What is the target? It is a DUF3168 domain-containing protein from Amycolatopsis, and the sequence shown may be only one domain of it. The binder is a minibinder of 73 residues. Nothing here has been measured: the structures, and every effect on binding, come from a structure prediction model and its own scoring of the interface.

Target sequence: MLVKTLALHLASLGLVRYPPGAPGDVPPCHVVDMPDKPATAVCVYPRTSFPPDDDLSGYEWPELQVIVRTATDAGHEAGWVLAERIRLALRDTAEVTWAAGTAHVRHVFTCDANESSPLELEPQAGRRRWSVSFQIHLLTEVPAP
Starting binder: GESPWRAVARAARENPGDKEEHLRVLREALKNRPDPISQEEVDEVLDAYKDQGGLRQAIKQYIKIKRRRAAAQ

The two are predicted to dock like this:
Amino acid sequence: MLVKTLALHLASLGLVRYPPGAPGDVPPCHVVDMPDKPATAVCVYPRTSFPPDDDLSGYEWPELQVIVRTATDAGHEAGWVLAERIRLALRDTAEVTWAAGTAHVRHVFTCDANESSPLELEPQAGRRRWSVSFQIHLLTEVPAP
Amino acid sequence: GESPWRAVARAARENPGDKEEHLRVLREALKNRPDPISQEEVDEVLDAYKDQGGLRQAIKQYIKIKRRRAAAQ
């Protein structure tokens, strides 16, 4: 799953902990479904996925969304700061391998941020949420011959 | 050399309407790769960028070229 690929990559950058039970002083990261607890958490969502071209196996160009949620007593900017760090870490990515050594390995040709800064979403029970999304171009598994 | 895909994505973000600049950046980065494709193959990638779908189609064409070359070995 590409969402696991990105979560593993964000963890390797020290921005989140994944799986969410992993040790660390950074927020837990989930995929597909953000649990109600803890109040501060990150989640990677699948978004736009185009039908694969029938003449180029393994090539995909999906969109992913990362949502940062913060506890109600966090500072006003805490979630924005983490979301912006994620945005800056992933934009301008080119020709790198994400999640090397795992079943979720991908070769990423490029990853571009869709927004120029994190977008605030409707809060969730008073917990502020920030969204960054990415257009990704990749090959599955090992690089194509 | 800088990745062609990073270079042209940056050019598109910084100069969104200047397609000639995007093509210039892409051509130069492709020429400077360690195992460059031929001039004719570069032109195929640039045509895919220009005429079809920008970055996505350029990447697809490049992968097709590399797979074609690998099959010929």

Where does the binder sit? It sits on a face of the target made of strand residues D92, T93, A94, E95, F109, T110, D112 and H137, bordered by loop residues D55, L56, S57, Y59, W61, R91, L139 and E141. Acidic side chains lie beside a greasy, aromatic patch. The binder's helix 1 runs near D92 and E95, while its helix 4 covers Y59, F109 and L56. Each mutant below is compared with the working design, the best so far, which changes only when a mutant is predicted to bind better.

Does R6→Q bring about stronger predicted binding than that of the starting design? No, binding is predicted to weaken. On helix 1, the binder's R6 H-bonds through its side chain to the backbone of target D92 and packs against D92 and A94. The model finds no clear placement for Q6, so the likely cost is the loss of those contacts.

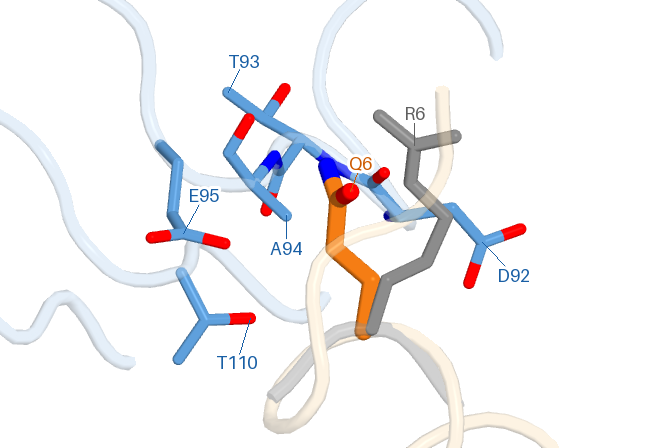
Binder mutation R6→Q near target D92, A94 and E95, with the old side chain gray, the new one orange and the target's residues blue. Dashes in these pictures mark polar contacts in a single prediction; some don't hold up in repeat predictions, and the text doesn't count them.

Kindly let me know what you would expect R6→E to do to the strength of binding, if anything. Probably weaken it, and by a large margin in the prediction. The same contacts with target D92 and A94 are at stake, and E6 has no settled position. A negative side chain close to the target's D92 and E95 probably meets repulsion.

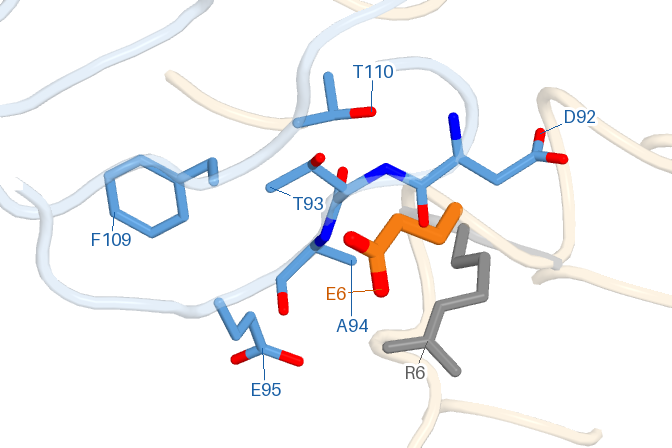
Binder mutation R6→E near target D92, A94, E95 and F109.

Does L55→K/R67→K give this binder better predicted affinity for the target than the working design has? Yes, better affinity is predicted, and both mutations are carried forward. On helix 4, L55 makes only slight contact with target T110, D112 and H137, whereas K55 packs on T110 and forms a salt bridge with D112. K67 keeps what R67 had, packing on L56 and an H-bond to the backbone of S57. The binder's K60 also gains a salt bridge with target D55. The new charge pairing at D112 is a plausible reason, though the two mutations are not tested apart.

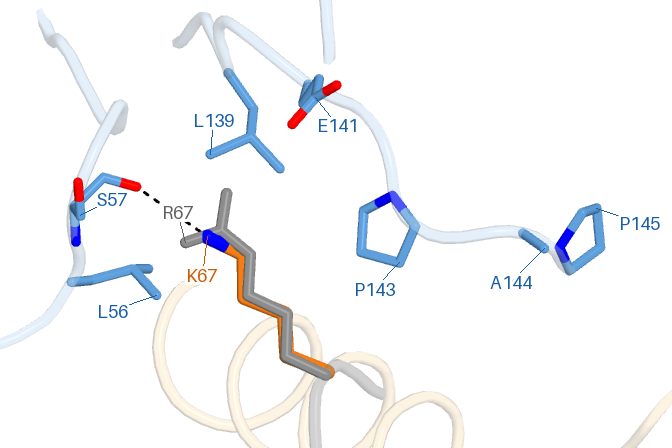
Binder mutation R67→K near target L56, S57, L139 and E141.

Is predicted binding to the target preserved, improved, or reduced following R6→E/K55→D? Reduced, and heavily. The working design has R6 H-bonded to the backbone of target D92 and K55 in a salt bridge with D112. Neither E6 nor D55 is placed with confidence. Both mutations swap a positive charge for a negative one beside acidic target residues, so repulsion is the likely reason.

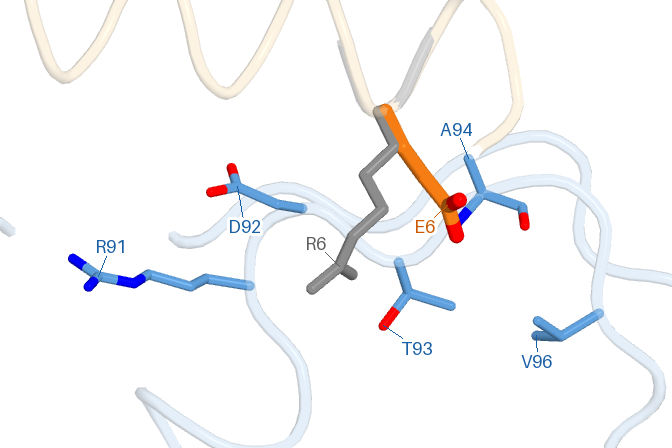
Binder mutation R6→E near target R91, D92, T93 and A94.

Characterise the effect of S3→R on predicted binding to the target. Unfavourable: binding is expected to suffer badly. S3, in the loop before helix 1, H-bonds to target E95, and R3 shows no dependable contact in its place. Opposite charge alone would favour arginine beside E95, so its greater bulk may be the problem, but the contacts do not settle it.

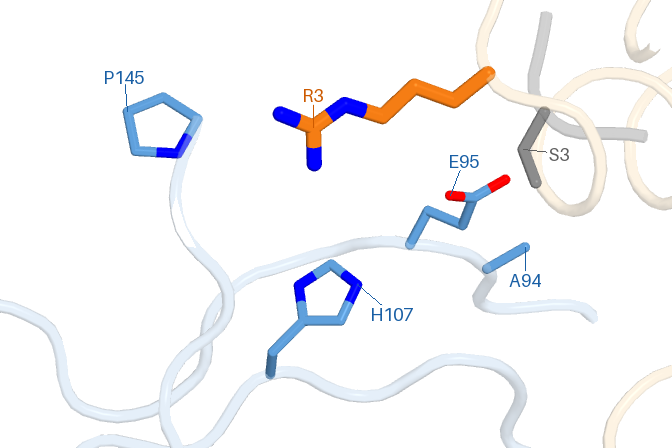
Binder mutation S3→R near target A94, E95 and H107.

Does R33→E bring about stronger predicted binding than that of the working design? Yes, stronger binding is predicted, and E33 is carried forward. This is surprising, since the binder's loop residue R33 forms a salt bridge with target E95 and E33 touches nothing steadily. Elsewhere, though, R6 shifts its H-bond from the backbone of D92 to that of E95 and packs on A94 and E95, while R13 no longer sits close to the like charge of target R91. Perhaps these rearrangements outweigh the lost salt bridge.

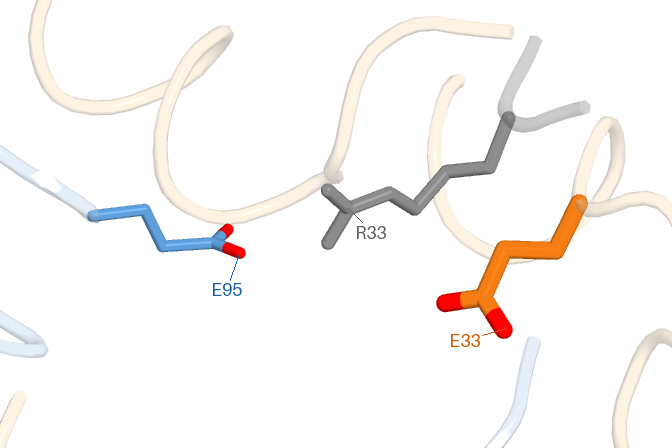
Binder mutation R33→E near target E95.

Kindly let me know what you would expect R13→Y to do to the strength of binding, if anything. Probably weaken it, with a large predicted loss. On helix 1, R13 H-bonds to the backbone of target D92 and packs on that residue. Y13 packs on target R91 instead, and the binder's R6 loses its hold on E95 while A9 loses T93. Tyrosine has no positive charge to offer D92, which may be part of the reason.

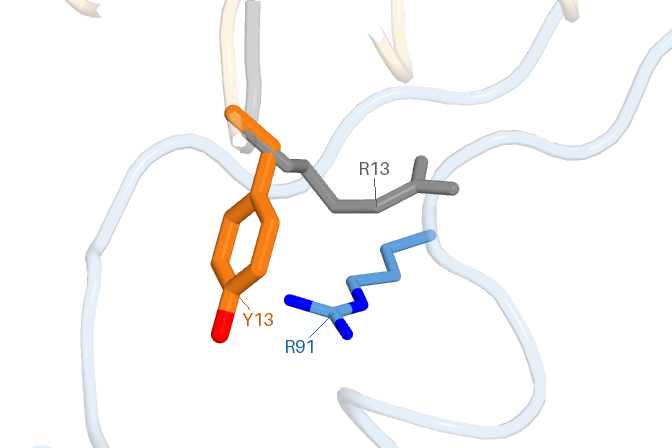
Binder mutation R13→Y near target R91.

Does R6→H/R13→Y give this binder better predicted affinity for the target than the working design has? No, much poorer affinity is predicted. R6 had been holding target A94 and E95, and R13 had been holding D92; the model positions neither replacement reliably. Y13 is already costly by itself, so this mutant cannot show how much H6 adds to the damage.

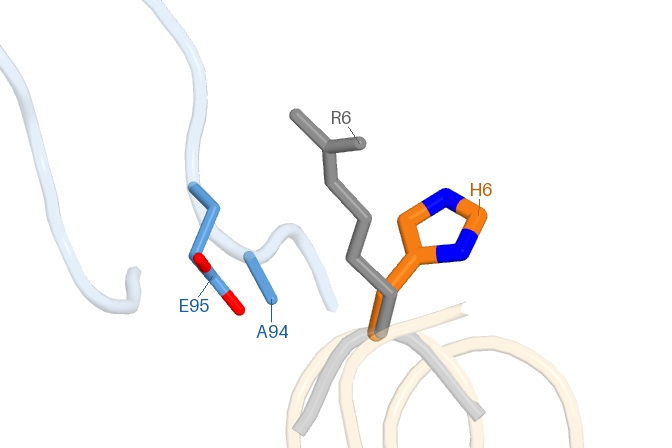
Binder mutation R6→H near target A94 and E95.

Is predicted binding to the target preserved, improved, or reduced following R6→G/R56→F? Reduced, by a large margin. Glycine has no side chain with which to replace R6's contacts with target A94 and E95. On helix 4, R56 packs on W61 and H137, and F56, though aromatic like them, finds no firm place there. The missing contacts at both sites may explain the loss, but its division between them is unknown.

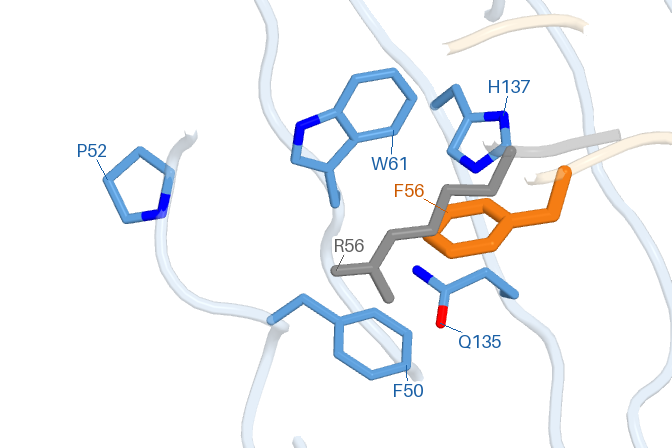
Binder mutation R56→F near target F50, P52, W61 and H137.

Characterise the effect of R56→D/I59→V on predicted binding to the target. Unfavourable: binding is predicted to suffer greatly. D56 keeps H137, gaining an H-bond to it, but loses W61 and comes close to the like charge of target D112. V59 retains only H137, where I59 also packed on Y59, F109 and T110. The binder's R6 lets go of A94 and E95 as well. Repulsion at D112 and a smaller greasy side chain at 59 could both contribute.

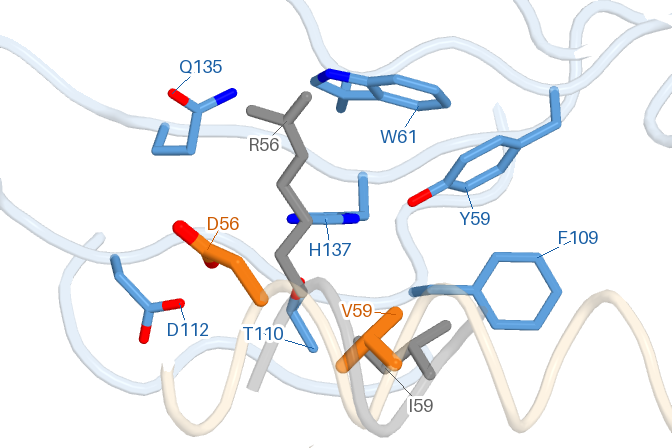
Binder mutations R56→D and I59→V near target Y59, W61, F109, D112 and H137.

Does A9→H/R56→F bring about stronger predicted binding than that of the working design? No, binding is predicted to weaken sharply. A9, on helix 1, packs on target D92 and T93, and R56 on W61 and H137. Neither H9 nor F56 has a trustworthy position. Histidine is much larger than alanine and may not fit so close to the target, but the pair leaves each mutation's share open.

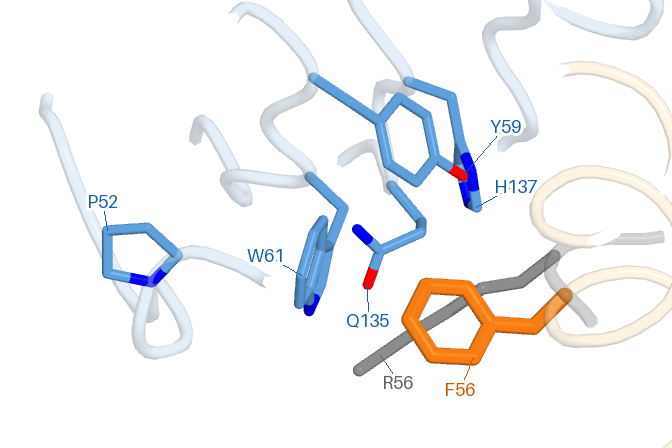
Binder mutation R56→F near target Y59, W61, Q135 and H137.

Kindly let me know what you would expect A9→K/A12→V to do to the strength of binding, if anything. Probably weaken it, and severely according to the model. Both alanines rest on target D92, with A9 also touching T93, and both replacements lose any clear position. Since lysine's positive charge should suit D92, added bulk is the likelier difficulty.

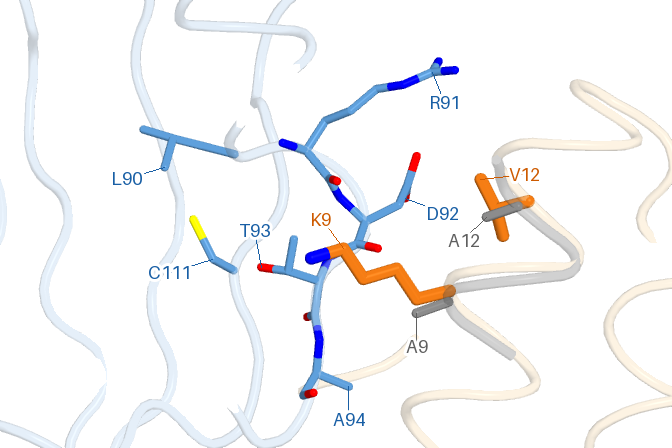
Binder mutations A9→K and A12→V near target R91, D92, T93 and A94.

Does R13→Y/I59→V give this binder better predicted affinity for the target than the working design has? No, far poorer affinity is predicted. R13's H-bond to the backbone of target D92 goes, as does I59's packing on Y59, F109, T110 and H137, with neither new side chain confidently placed. Y13 alone is enough to bring a large loss, so V59's own effect stays hidden.

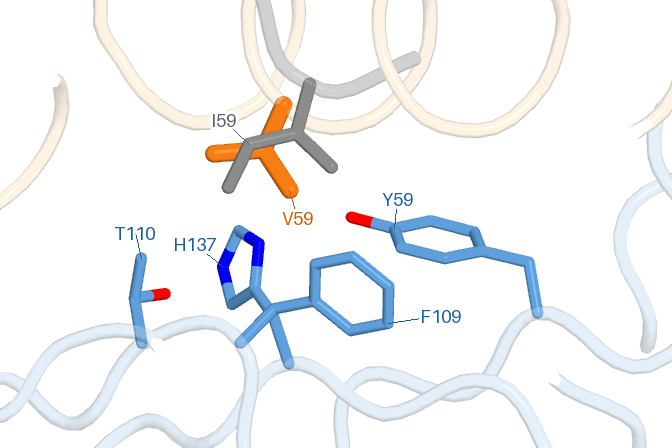
Binder mutation I59→V near target Y59, F109, T110 and H137.

Is predicted binding to the target preserved, improved, or reduced following K55→R? Reduced, and strongly, even though the charge is unchanged. K55 forms a salt bridge with target D112; R55 bridges both D112 and D92 and packs on D92. Meanwhile the binder's A9 and R13 lose their packing on D92. The larger arginine may be crowding out those neighbours.

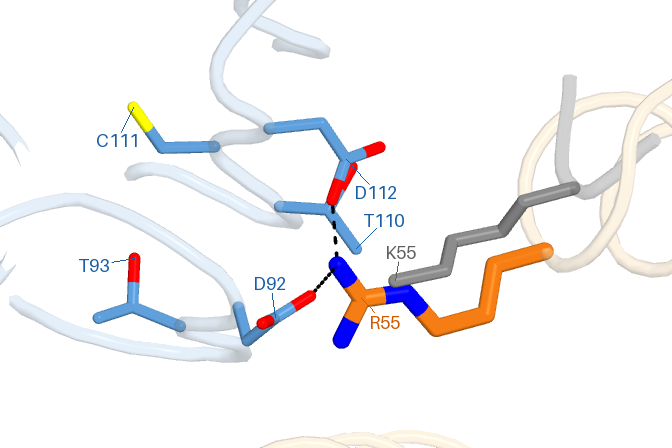
Binder mutation K55→R near target D92, T110 and D112.

Characterise the effect of A12→E/K64→Q on predicted binding to the target. Unfavourable: a large loss of binding is expected. A12 packs on target D92, while E12 makes no lasting contact. On helix 4, Q64 still packs on L56 as K64 did. The binder's R6 loses A94 and E95, and R13 moves close to target R91, a like charge. A negative side chain facing D92 is a plausible cause, though the two mutations are not separated.

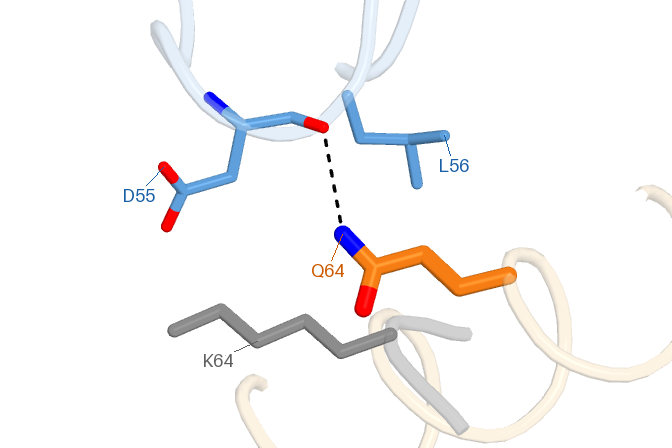
Binder mutation K64→Q near target D55 and L56.

Does R6→Q/K67→R bring about stronger predicted binding than that of the working design? Yes, stronger binding is predicted, and both mutations are carried forward. Q6 H-bonds to the backbone of target A94 and E95 and packs on both, so it keeps R6's contacts and adds an H-bond. R67 keeps the H-bond to the backbone of S57 and packs on L56. The fuller contacts may explain the gain, but neither mutation is tested alone in this setting.

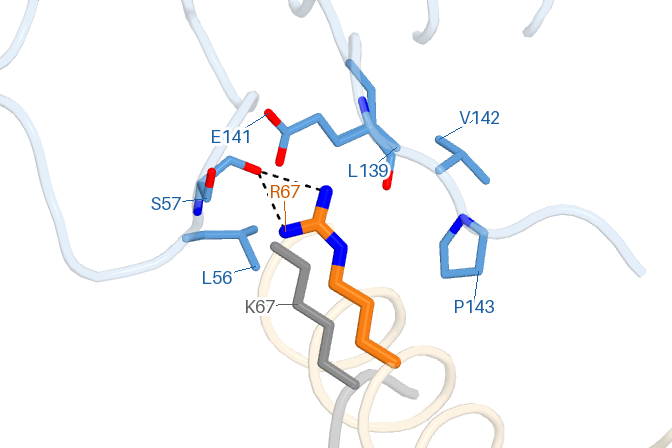
Binder mutation K67→R near target L56, S57, L139 and E141.

Which design comes out best? The last mutant does, and its predicted binding is far stronger than the starting design's. It differs from the start by R6→Q, R33→E and L55→K, with arginine back at 67.

Best design: GESPWQAVARAARENPGDKEEHLRVLREALKNEPDPISQEEVDEVLDAYKDQGGKRQAIKQYIKIKRRRAAAQ

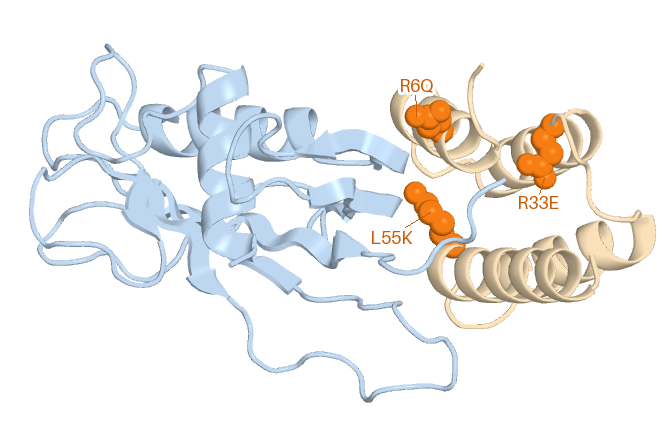
The whole final complex, with the target pale blue, the binder pale orange and the side chains that differ from the start shown as orange spheres.

What does this target want from a binder? The predictions favor a helix 1 that lies close to target D92, with small alanines at 9 and 12 and arginine at 13. Every larger side chain tried at 9 or 12 comes with a large loss, though always alongside a second mutation. Position 6 wants a polar side chain that can H-bond to the backbone around A94 and E95. Glutamine does this in the best design but fails in the starting one, so its value seems to depend on its surroundings; glutamate fares badly both times. Serine suits position 3, beside E95, better than arginine.

On helix 4, the predictions favor lysine at 55 to pair with target D112; arginine there is much worse despite its equal charge. Arginine at 56, against W61 and H137, and isoleucine at 59, against Y59 and F109, look worth keeping, although their replacements were tested only in combinations. Position 67 accepts lysine or arginine, since both reach the backbone of S57. Above all, avoid negative side chains facing D92, E95 or D112. Position 33 is a reminder that a visible salt bridge is not always worth keeping: there, glutamate is predicted to do better than arginine.